# An antibody Fv against a ribonuclease P protein

The target is the protein component of ribonuclease P, the enzyme that trims precursor tRNAs, from a Poribacteria bacterium. The site spans the end of a helix and the neighbouring strands and loops. All structures and binding effects described here are computed, and none has been measured.

Target sequence: MKYEKIRRGWQFEKVYKEGSKYSDDLFVLYALPNNTKEVRIGLTVTKKIGKSVQRNRIKRLIREAIRLTDGILPGNDIVVVARKSSAKLKCYQVKNSLNQLLRRAKLIET

Starting Fv: VH: QVQLVQSGAEVKKPGSSVKVSCKASGYTFTDYIINWVRQAPGQGLEWMGRVIVDKGTTDYAEKFKKRVTITADKSTSTAYMELSSLRSEDTAVYYCARALKGHQDFDYWGQGTLVTVSS VL: EIVLTQSPDFQSVTPKEKVTITCSANSALYRMYWYQQKPDQSPKLWVHGVSKLASGVPSRFSGSGSGTDFTLTINSLEAEDAATYYCHHVLDLPFTFGGGTKVEIK

The two are predicted to dock like this:
């Protein structure tokens, strides 16, 4: 699906401060309604995950999993935080985890 | 059953302070944001500020920022609003209202606390 | 600061007739909230997310609107609907309410 990026630090901070939080062993997902008709996605992948190649890889996998996800509810800012255990994930593991978190957040249907 | 039970009515003199309590029960207090809204007699609703309970962070309306302090005590599931340097125009009913984090609706309100400021 | 302007301030309406309450914002909003307040009672959440009725709200109520203009409608007024209705936004601080619309039975 099509989505916009969360680009500014204050946008991330608002979502962390006010958003709902869902987590598993691999990711933490924050969600907050925005005042647009768009889905906006932010990614946080810290140096604790690994070197820049590993961090860029997990970022690409997260972006691709979101693009392959149908029906994310419009008007929501979503921040995905990669946890240390996500460093060695395969594509299917990323997609399965993120979709489960999105369902718990009621951002996609079953 | 969700409840937000506020402290009783108060009569205060100008220049003093008031601290209103809001005791929560029947839900997980730390999952919510507590907002404070006041209503002067015959007037509309005015948002004063909020506390994000799990982190204790606050946001205040600029009008009240120098005089209001909003806090939450996780151990007693109680939020407080303290308004200092009271004036006659602060006479109002003060409400606490909750919103689930990640949501924006005030889905449950306390019964209100009348604060009367008179000499 | 986002200003919400409600109209009318007051209306007296014959039972079973349609009530329309408007709320105009000075900035575009994609979400609007409505609260019902009866005398000597706390406000109650009535409509959230523009058009979603809160639990227990009768289906004769509906919310609509987009951009800067929003409405709350009662398609057939009942005596129990006599109250003051407030629109509300939570986009930017400070969160503000409309001035209220008092609805009475004629």
């Amino acid at each position: 699906m099509k989505y916009e990026k969360i680009r500014r630090g204050w946008q991330f901070e608002k979502v962390y401060k006010e958003g709902s939080k869902y987590s598993d062993d691999l990711f933490v997902l924050y969600a907050l309604p925005n005042n647009t008709k768009e889905v906006r996605i932010g990614l946080t992948v810290t140096k604790k995950i690994g070197k820049s190649v590993q961090r860029n890889r997990i970022k690409r996998l997260i972006r691709e999993a979101i693009r392959l996800t149908d029906g994310i509810l419009p008007g929501n800012d979503i921040v995905v935080v990669a946890r240390k255990s996500s460093a060695k994930l395969k594509c299917y593991q990323v997609k399965n985890s993120l979709n489960q978190l999105l369902r718990r957040a009621k951002l996609i249907e079953t | 059953q969700v409840q937000l039970v506020q402290s009783g009515a108060e009569v205060k003199k100008p220049g003093s302070s008031v601290k209103v309590s809001c005791k929560a029960s029947g839900y997980t207090f730390t999952d919510y944001i507590i907002n404070w809204v006041r209503q002067a007699p015959g007037q509309g609703l005015e948002w004063m500020g909020r506390v994000i309970v799990d982190k204790g962070t606050t946001d205040y309306a600029e009008k009240f920022k120098k005089r209001v302090t909003i806090t939450a005590d996780k151990s007693t599931s109680t939020a407080y609003m303290e308004l200092s340097s009271l004036r006659s125009e602060d006479t109002a009913v003060y409400y606490c209202a909750r919103a689930l984090k990640g949501h924006q609706d005030f889905d449950y309100w306390g019964q209100g606390t009348l604060v009367t400021v008179s000499s | 600061e986002i200003v919400l302007t409600q109209s009318p301030d007051f209306q007296s309406v014959t039972p079973k007739e349609k009530v329309t309450i408007t709320c105009s914002a000075n900035s575009a909003l994609y979400r609007m909230y409505w609260y019902q307040q009866k005398p000597d009672q706390s406000p109650k959440l009535w409509v959230h997310g523009v058009s979603k009725l809160a639990s227990g709200v009768p289906s004769r109520f509906s919310g609509s609107g987009s951009g800067t203009d929003f409405t709350l409608t009662i398609n057939s007024l009942e005596a129990e609907d006599a109250a003051t209705y407030y629109c509300h936004h939570v986009l930017d601080l400070p969160f503000t309410f409309g001035g209220g619309t008092k609805v009475e039975i004629k």

Numbering is sequential along each chain. The prefixes H: and L: mark the binder's heavy and light chains, and unprefixed residues belong to the target. Each step modifies the reference, the best design up to that point, and is compared with it.

## Contacts with the helix and loops

Step 1 evaluates H:D59E in CDR-H2, where H:Asp59 forms a salt bridge with Lys17 of the helix. This binder is predicted to bind far more weakly than the reference. It has no reliable pose. The charge is unchanged, so the extra methylene may be hard to accommodate.

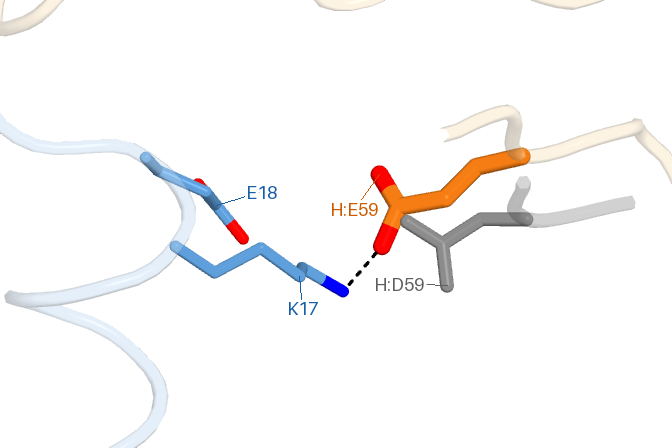
H:D59E near Lys17 and Glu18, with the old side chain gray, the new one orange and target residues blue. Here and below, any dashes link polar atoms that lie close in one sampled model; the text follows the consensus of the predictions, so the two can differ.

Step 2 introduces L:Y30W in CDR-L1, where L:Tyr30 lies against Asn35 and Thr36 and hydrogen-bonds to Asn35 through its backbone. The substitution should make binding much weaker. No dependable placement emerges, perhaps because the larger indole fits this loop poorly.

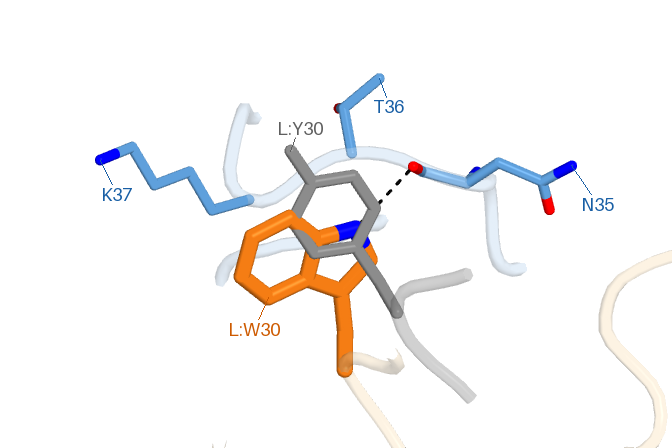
L:Y30W with Asn35, Thr36 and Lys37.

Step 3 makes H:G102F in CDR-H3, where H:Gly102 shares a backbone-to-backbone hydrogen bond with Glu18. The variant is modelled as a severely compromised binder. Its pose is uncertain. Such a close main-chain approach probably leaves no room for a ring.

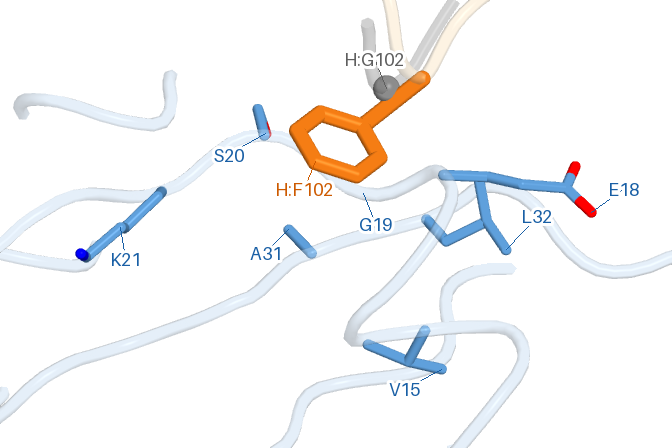
H:G102F laid onto the earlier pose, with Glu18, Gly19, Ser20 and their neighbours.

Step 4 evaluates L:R31Y in CDR-L1. L:Arg31 rests on Pro33 and Gly75 and hydrogen-bonds to the backbones of Asn34 and Gly75. Predicted binding falls far below that of the reference. The complex is not reliably placed, and tyrosine plausibly cannot bridge two loops as arginine's multiple donors can.

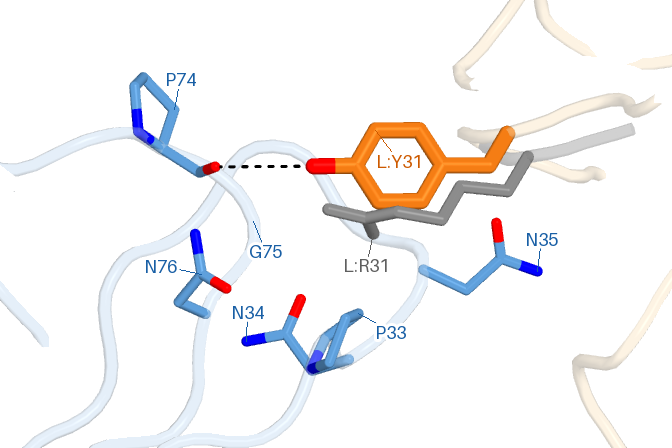
L:R31Y with Pro33, Asn34, Asn35 and Gly75.

Step 5 replaces the same L:Tyr30 that covers Asn35 and Thr36, this time through L:Y30K. Binding is expected to become much weaker. No credible pose is found. Lysine gives up the flat packing surface and may be repelled by nearby Lys37.

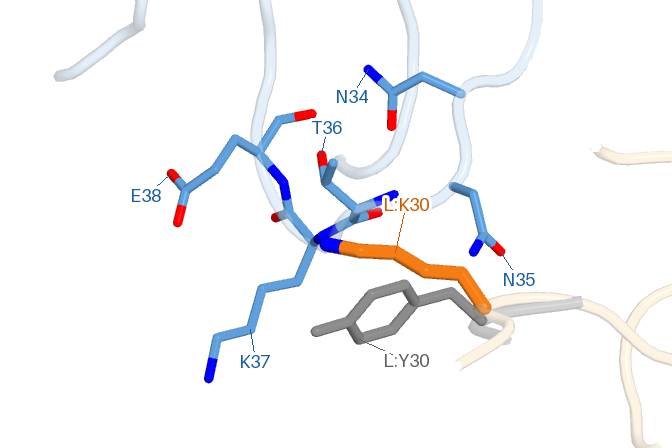
L:Y30K laid onto the earlier pose, with Asn35, Thr36 and Lys37.

## The margins of the interface

Step 6 makes H:D54N in CDR-H2, at an aspartate with no lasting target contact. The variant is predicted to be a compromised binder. Its pose is unresolved, and direct contacts offer no explanation. The target is rich in lysine and arginine, so some long-range attraction may be lost.

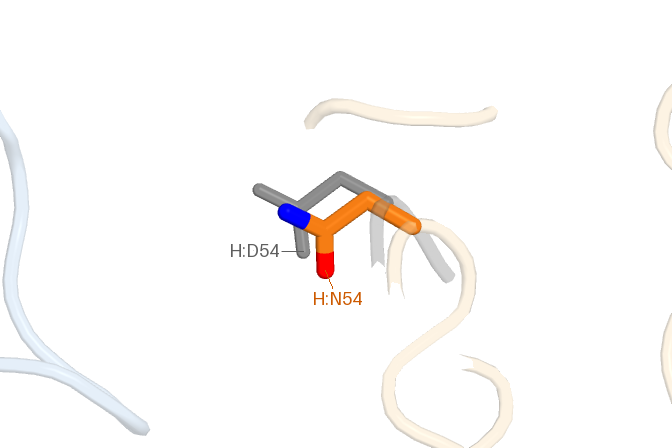
H:D54N, with no target residue close enough to draw.

Step 7 evaluates H:L100E in CDR-H3, where the leucine likewise has no persistent target contact. This binder is predicted to bind more strongly and becomes the reference. The glutamate makes no stable contact either, so any benefit is presumably indirect, through overall charge or loop conformation.

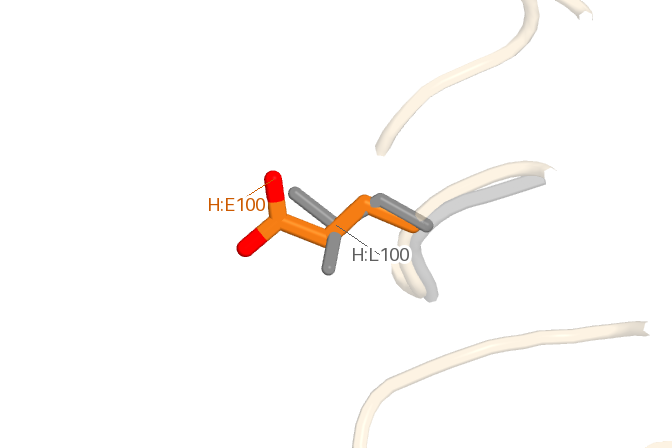
H:L100E, with no target residue close enough to draw.

Step 8 introduces L:L91G in CDR-L3, where L:Leu91 presses against Asn35. The substitution should make binding much tighter, and it is carried forward. L:Gly91 only grazes Asn35, and the salt bridge from H:Asp59 to Lys17 disappears. Since these contacts diminish, the gain may come from relieved crowding that lets the target loop settle against the light chain.

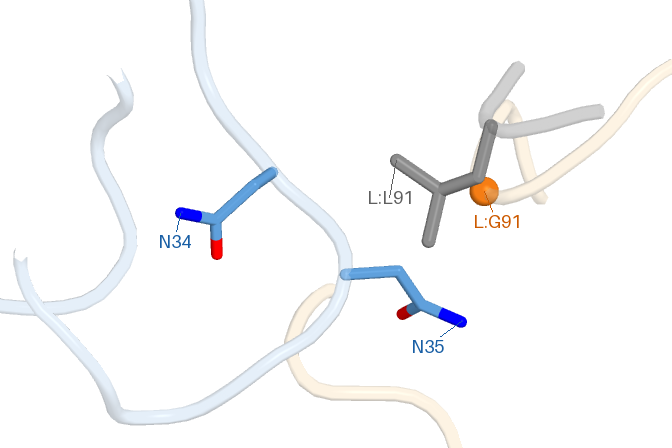
L:L91G with Asn34 and Asn35.

## Glu18 and the two target loops

Step 9 combines H:R50N+L:Y30T. In the reference, H:Arg50 of CDR-H2 forms a salt bridge with Glu18, while L:Tyr30 now reaches Lys37, Pro74 and Gly75 as well as Asn35 and Thr36. The variant is modelled as a severely compromised binder. It lacks a trustworthy pose. Losing either the charge pair or the ring could contribute, and this step cannot separate them.

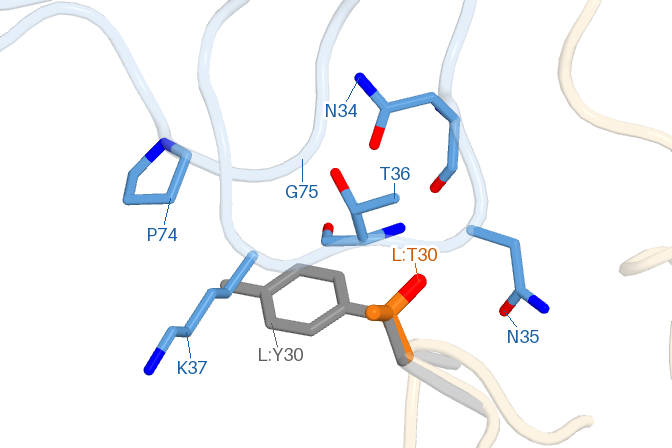
L:Y30T laid onto the earlier pose, with Asn35, Thr36, Lys37, Pro74 and Gly75.

Step 10 evaluates H:G102N+L:R31M, replacing the glycine bonded to Glu18 and the arginine bonded to Asn34 and Gly75. This binder is predicted to bind far more weakly than the reference. Its placement is unreliable. Asparagine may crowd the helix end, and methionine lacks arginine's hydrogen-bond donors, but neither effect is isolated.

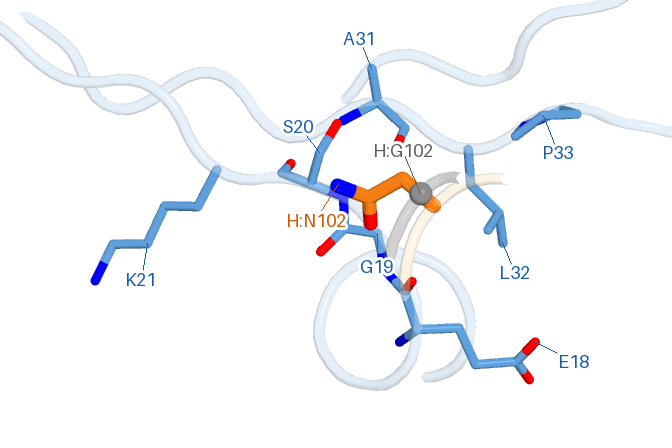
H:G102N laid onto the earlier pose, with Glu18, Gly19, Ser20 and their neighbours.

Step 11 introduces L:Y30R at the tyrosine spanning both target loops. Binding should become much weaker. No convincing pose results. As with lysine, a long cationic side chain seems a poor replacement for a ring beside Lys37.

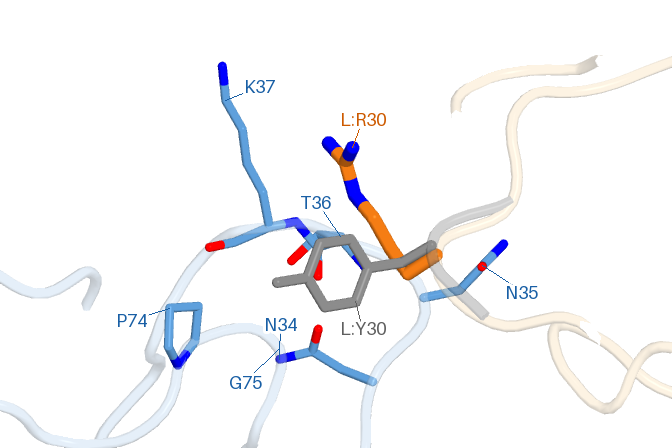
L:Y30R laid onto the earlier pose, with Asn35, Thr36, Lys37, Pro74 and Gly75.

Step 12 repeats L:R31Y on the current reference, whose arginine still bonds to the Asn34 and Gly75 backbones. The variant is predicted to be a compromised binder, though by a smaller margin than in step 4. L:Tyr31 packs against Pro33, Asn35 and Gly75 and keeps a hydrogen bond to Gly75. The bond to Asn34 is lost, and the added packing apparently does not compensate.

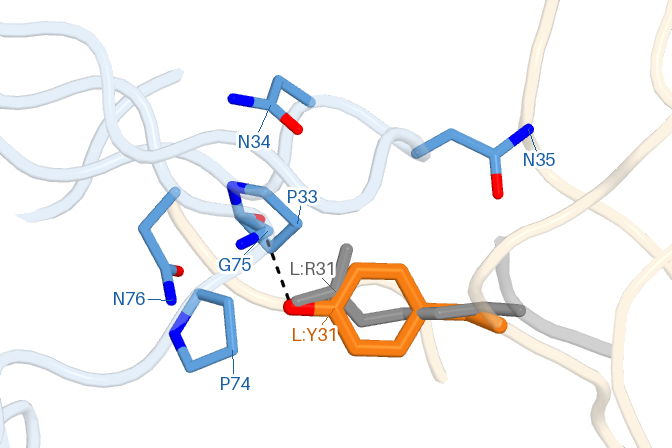
L:R31Y with Pro33, Asn34, Asn35 and Gly75.

## Facing Lys17 and Glu18

Step 13 evaluates H:T57F+L:D92S. H:Thr57 in CDR-H2 only brushes Lys17, and L:Asp92 in CDR-L3 has no sustained target contact. This binder is predicted to bind more strongly and becomes the reference. H:Phe57 packs against Lys17, while L:Ser92 remains out of steady contact. An aromatic face suits lysine's aliphatic stem and positive charge, which may explain the gain, although neither substitution is tested alone.

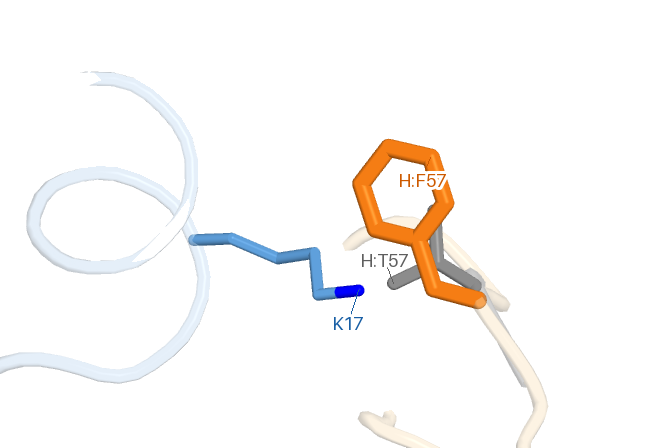
H:T57F with Lys17.

Step 14 introduces H:D59G at an aspartate that now touches Lys17 only lightly. The substitution should make binding weaker. H:Gly59 has no lasting target contact, although H:Ile52 gains packing against Glu18. Together with step 1, this suggests that both the charge and the short reach of aspartate are useful, even without a salt bridge.

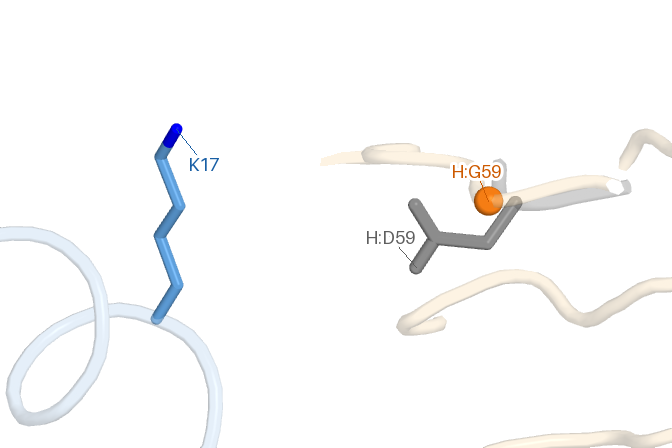
H:D59G with Lys17.

Step 15 makes H:G102S at the glycine whose backbone pairs with Glu18. The variant is modelled as a severely compromised binder. No firm pose is obtained. That even serine fares poorly suggests a lack of space, or a backbone conformation that favors glycine.

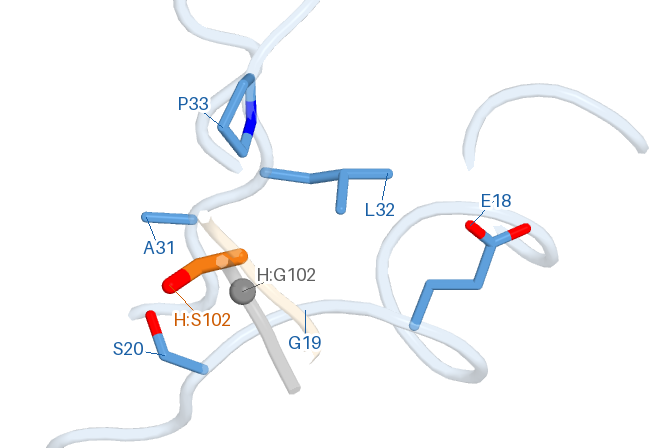
H:G102S laid onto the earlier pose, with Glu18, Gly19, Ser20 and their neighbours.

## CDR-L1 and the Asn35 loop

Step 16 evaluates L:A28L+L:R31H. The backbone of L:Ala28 hydrogen-bonds to Asn35, and L:Arg31 links Pro33, Asn34 and Gly75. Predicted binding is far weaker than that of the reference. L:Leu28 keeps the backbone bond, and L:His31 retains Pro33 and Asn34 but loses Gly75. The H:Asp59 salt bridge with Lys17 returns without offsetting the loss. Histidine's shorter reach is a plausible cause, but the leucine may also contribute.

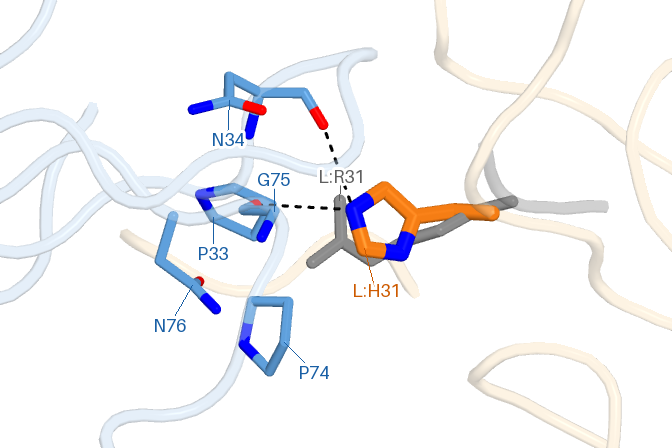
L:R31H with Pro33, Asn34, Pro74 and Gly75.

Step 17 introduces L:Y30T alone, replacing the ring that covers Asn35, Thr36, Lys37, Pro74 and Gly75. Binding is expected to become weaker. L:Thr30 keeps the backbone bond to Asn35 and the packing on Thr36, and adds hydrogen bonds to Asn35 and the Asn34 backbone. It no longer reaches Lys37, Pro74 or Gly75, so broad packing appears to be worth more here than extra polar contacts.

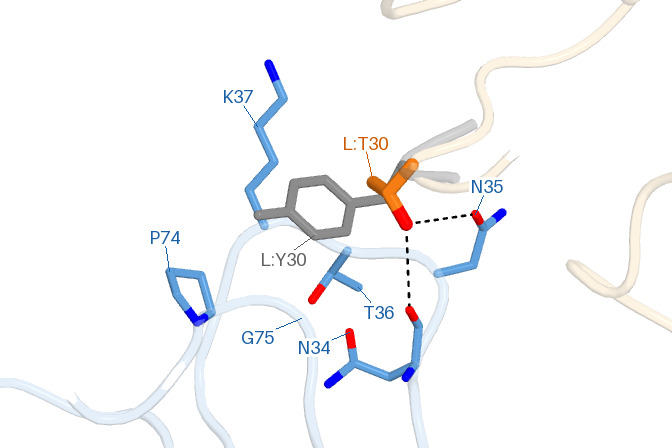
L:Y30T with Asn34, Asn35, Thr36, Lys37, Pro74 and Gly75.

## The whole interface

The best design is that of step 13, carrying H:T57F+H:L100E+L:L91G+L:D92S. It has a confidently modelled interface and is predicted to bind far more strongly than the starting Fv.

Final Fv: VH: QVQLVQSGAEVKKPGSSVKVSCKASGYTFTDYIINWVRQAPGQGLEWMGRVIVDKGFTDYAEKFKKRVTITADKSTSTAYMELSSLRSEDTAVYYCARAEKGHQDFDYWGQGTLVTVSS VL: EIVLTQSPDFQSVTPKEKVTITCSANSALYRMYWYQQKPDQSPKLWVHGVSKLASGVPSRFSGSGSGTDFTLTINSLEAEDAATYYCHHVGSLPFTFGGGTKVEIK

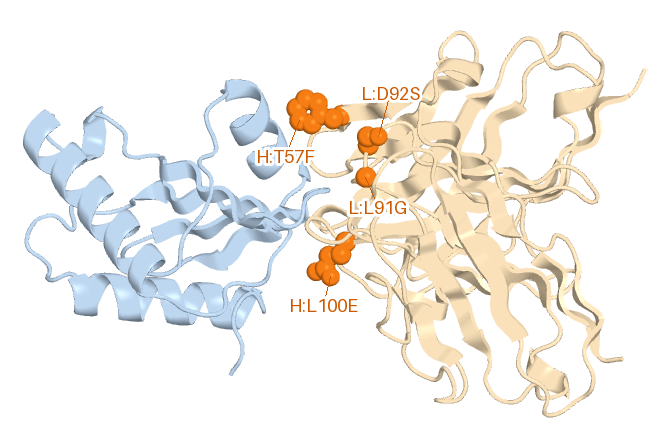
The final complex, with the target pale blue, the binder pale orange and side chains that differ from the start as orange spheres.

At the helix, the predictions favor glycine at H:102 for its backbone bond to Glu18, and a short acidic side chain at H:59. In the best design Glu18 also pairs with H:Arg50 and packs against H:Lys101, while H:Ile52 and the aromatic H:Phe57 cover Lys17. The individual contributions of these four residues are not isolated.

At the loops, the predictions favor tyrosine at L:30 for broad packing, arginine at L:31 to link the Asn34 and Gly75 backbones, and glycine over leucine at L:91 beside Asn35. The backbone bond from L:Ala28 to Asn35 and the packing of H:Gln104 on Pro33 complete this patch. Away from direct contact, acidic residues are preferred at H:54 and H:100, although the improvement that includes L:D92S cautions against a general charge rule.

The predictions disfavor adding a side chain at H:102, lengthening or removing the one at H:59, placing a larger, smaller or cationic residue at L:30, and giving up either backbone hydrogen bond made by L:Arg31.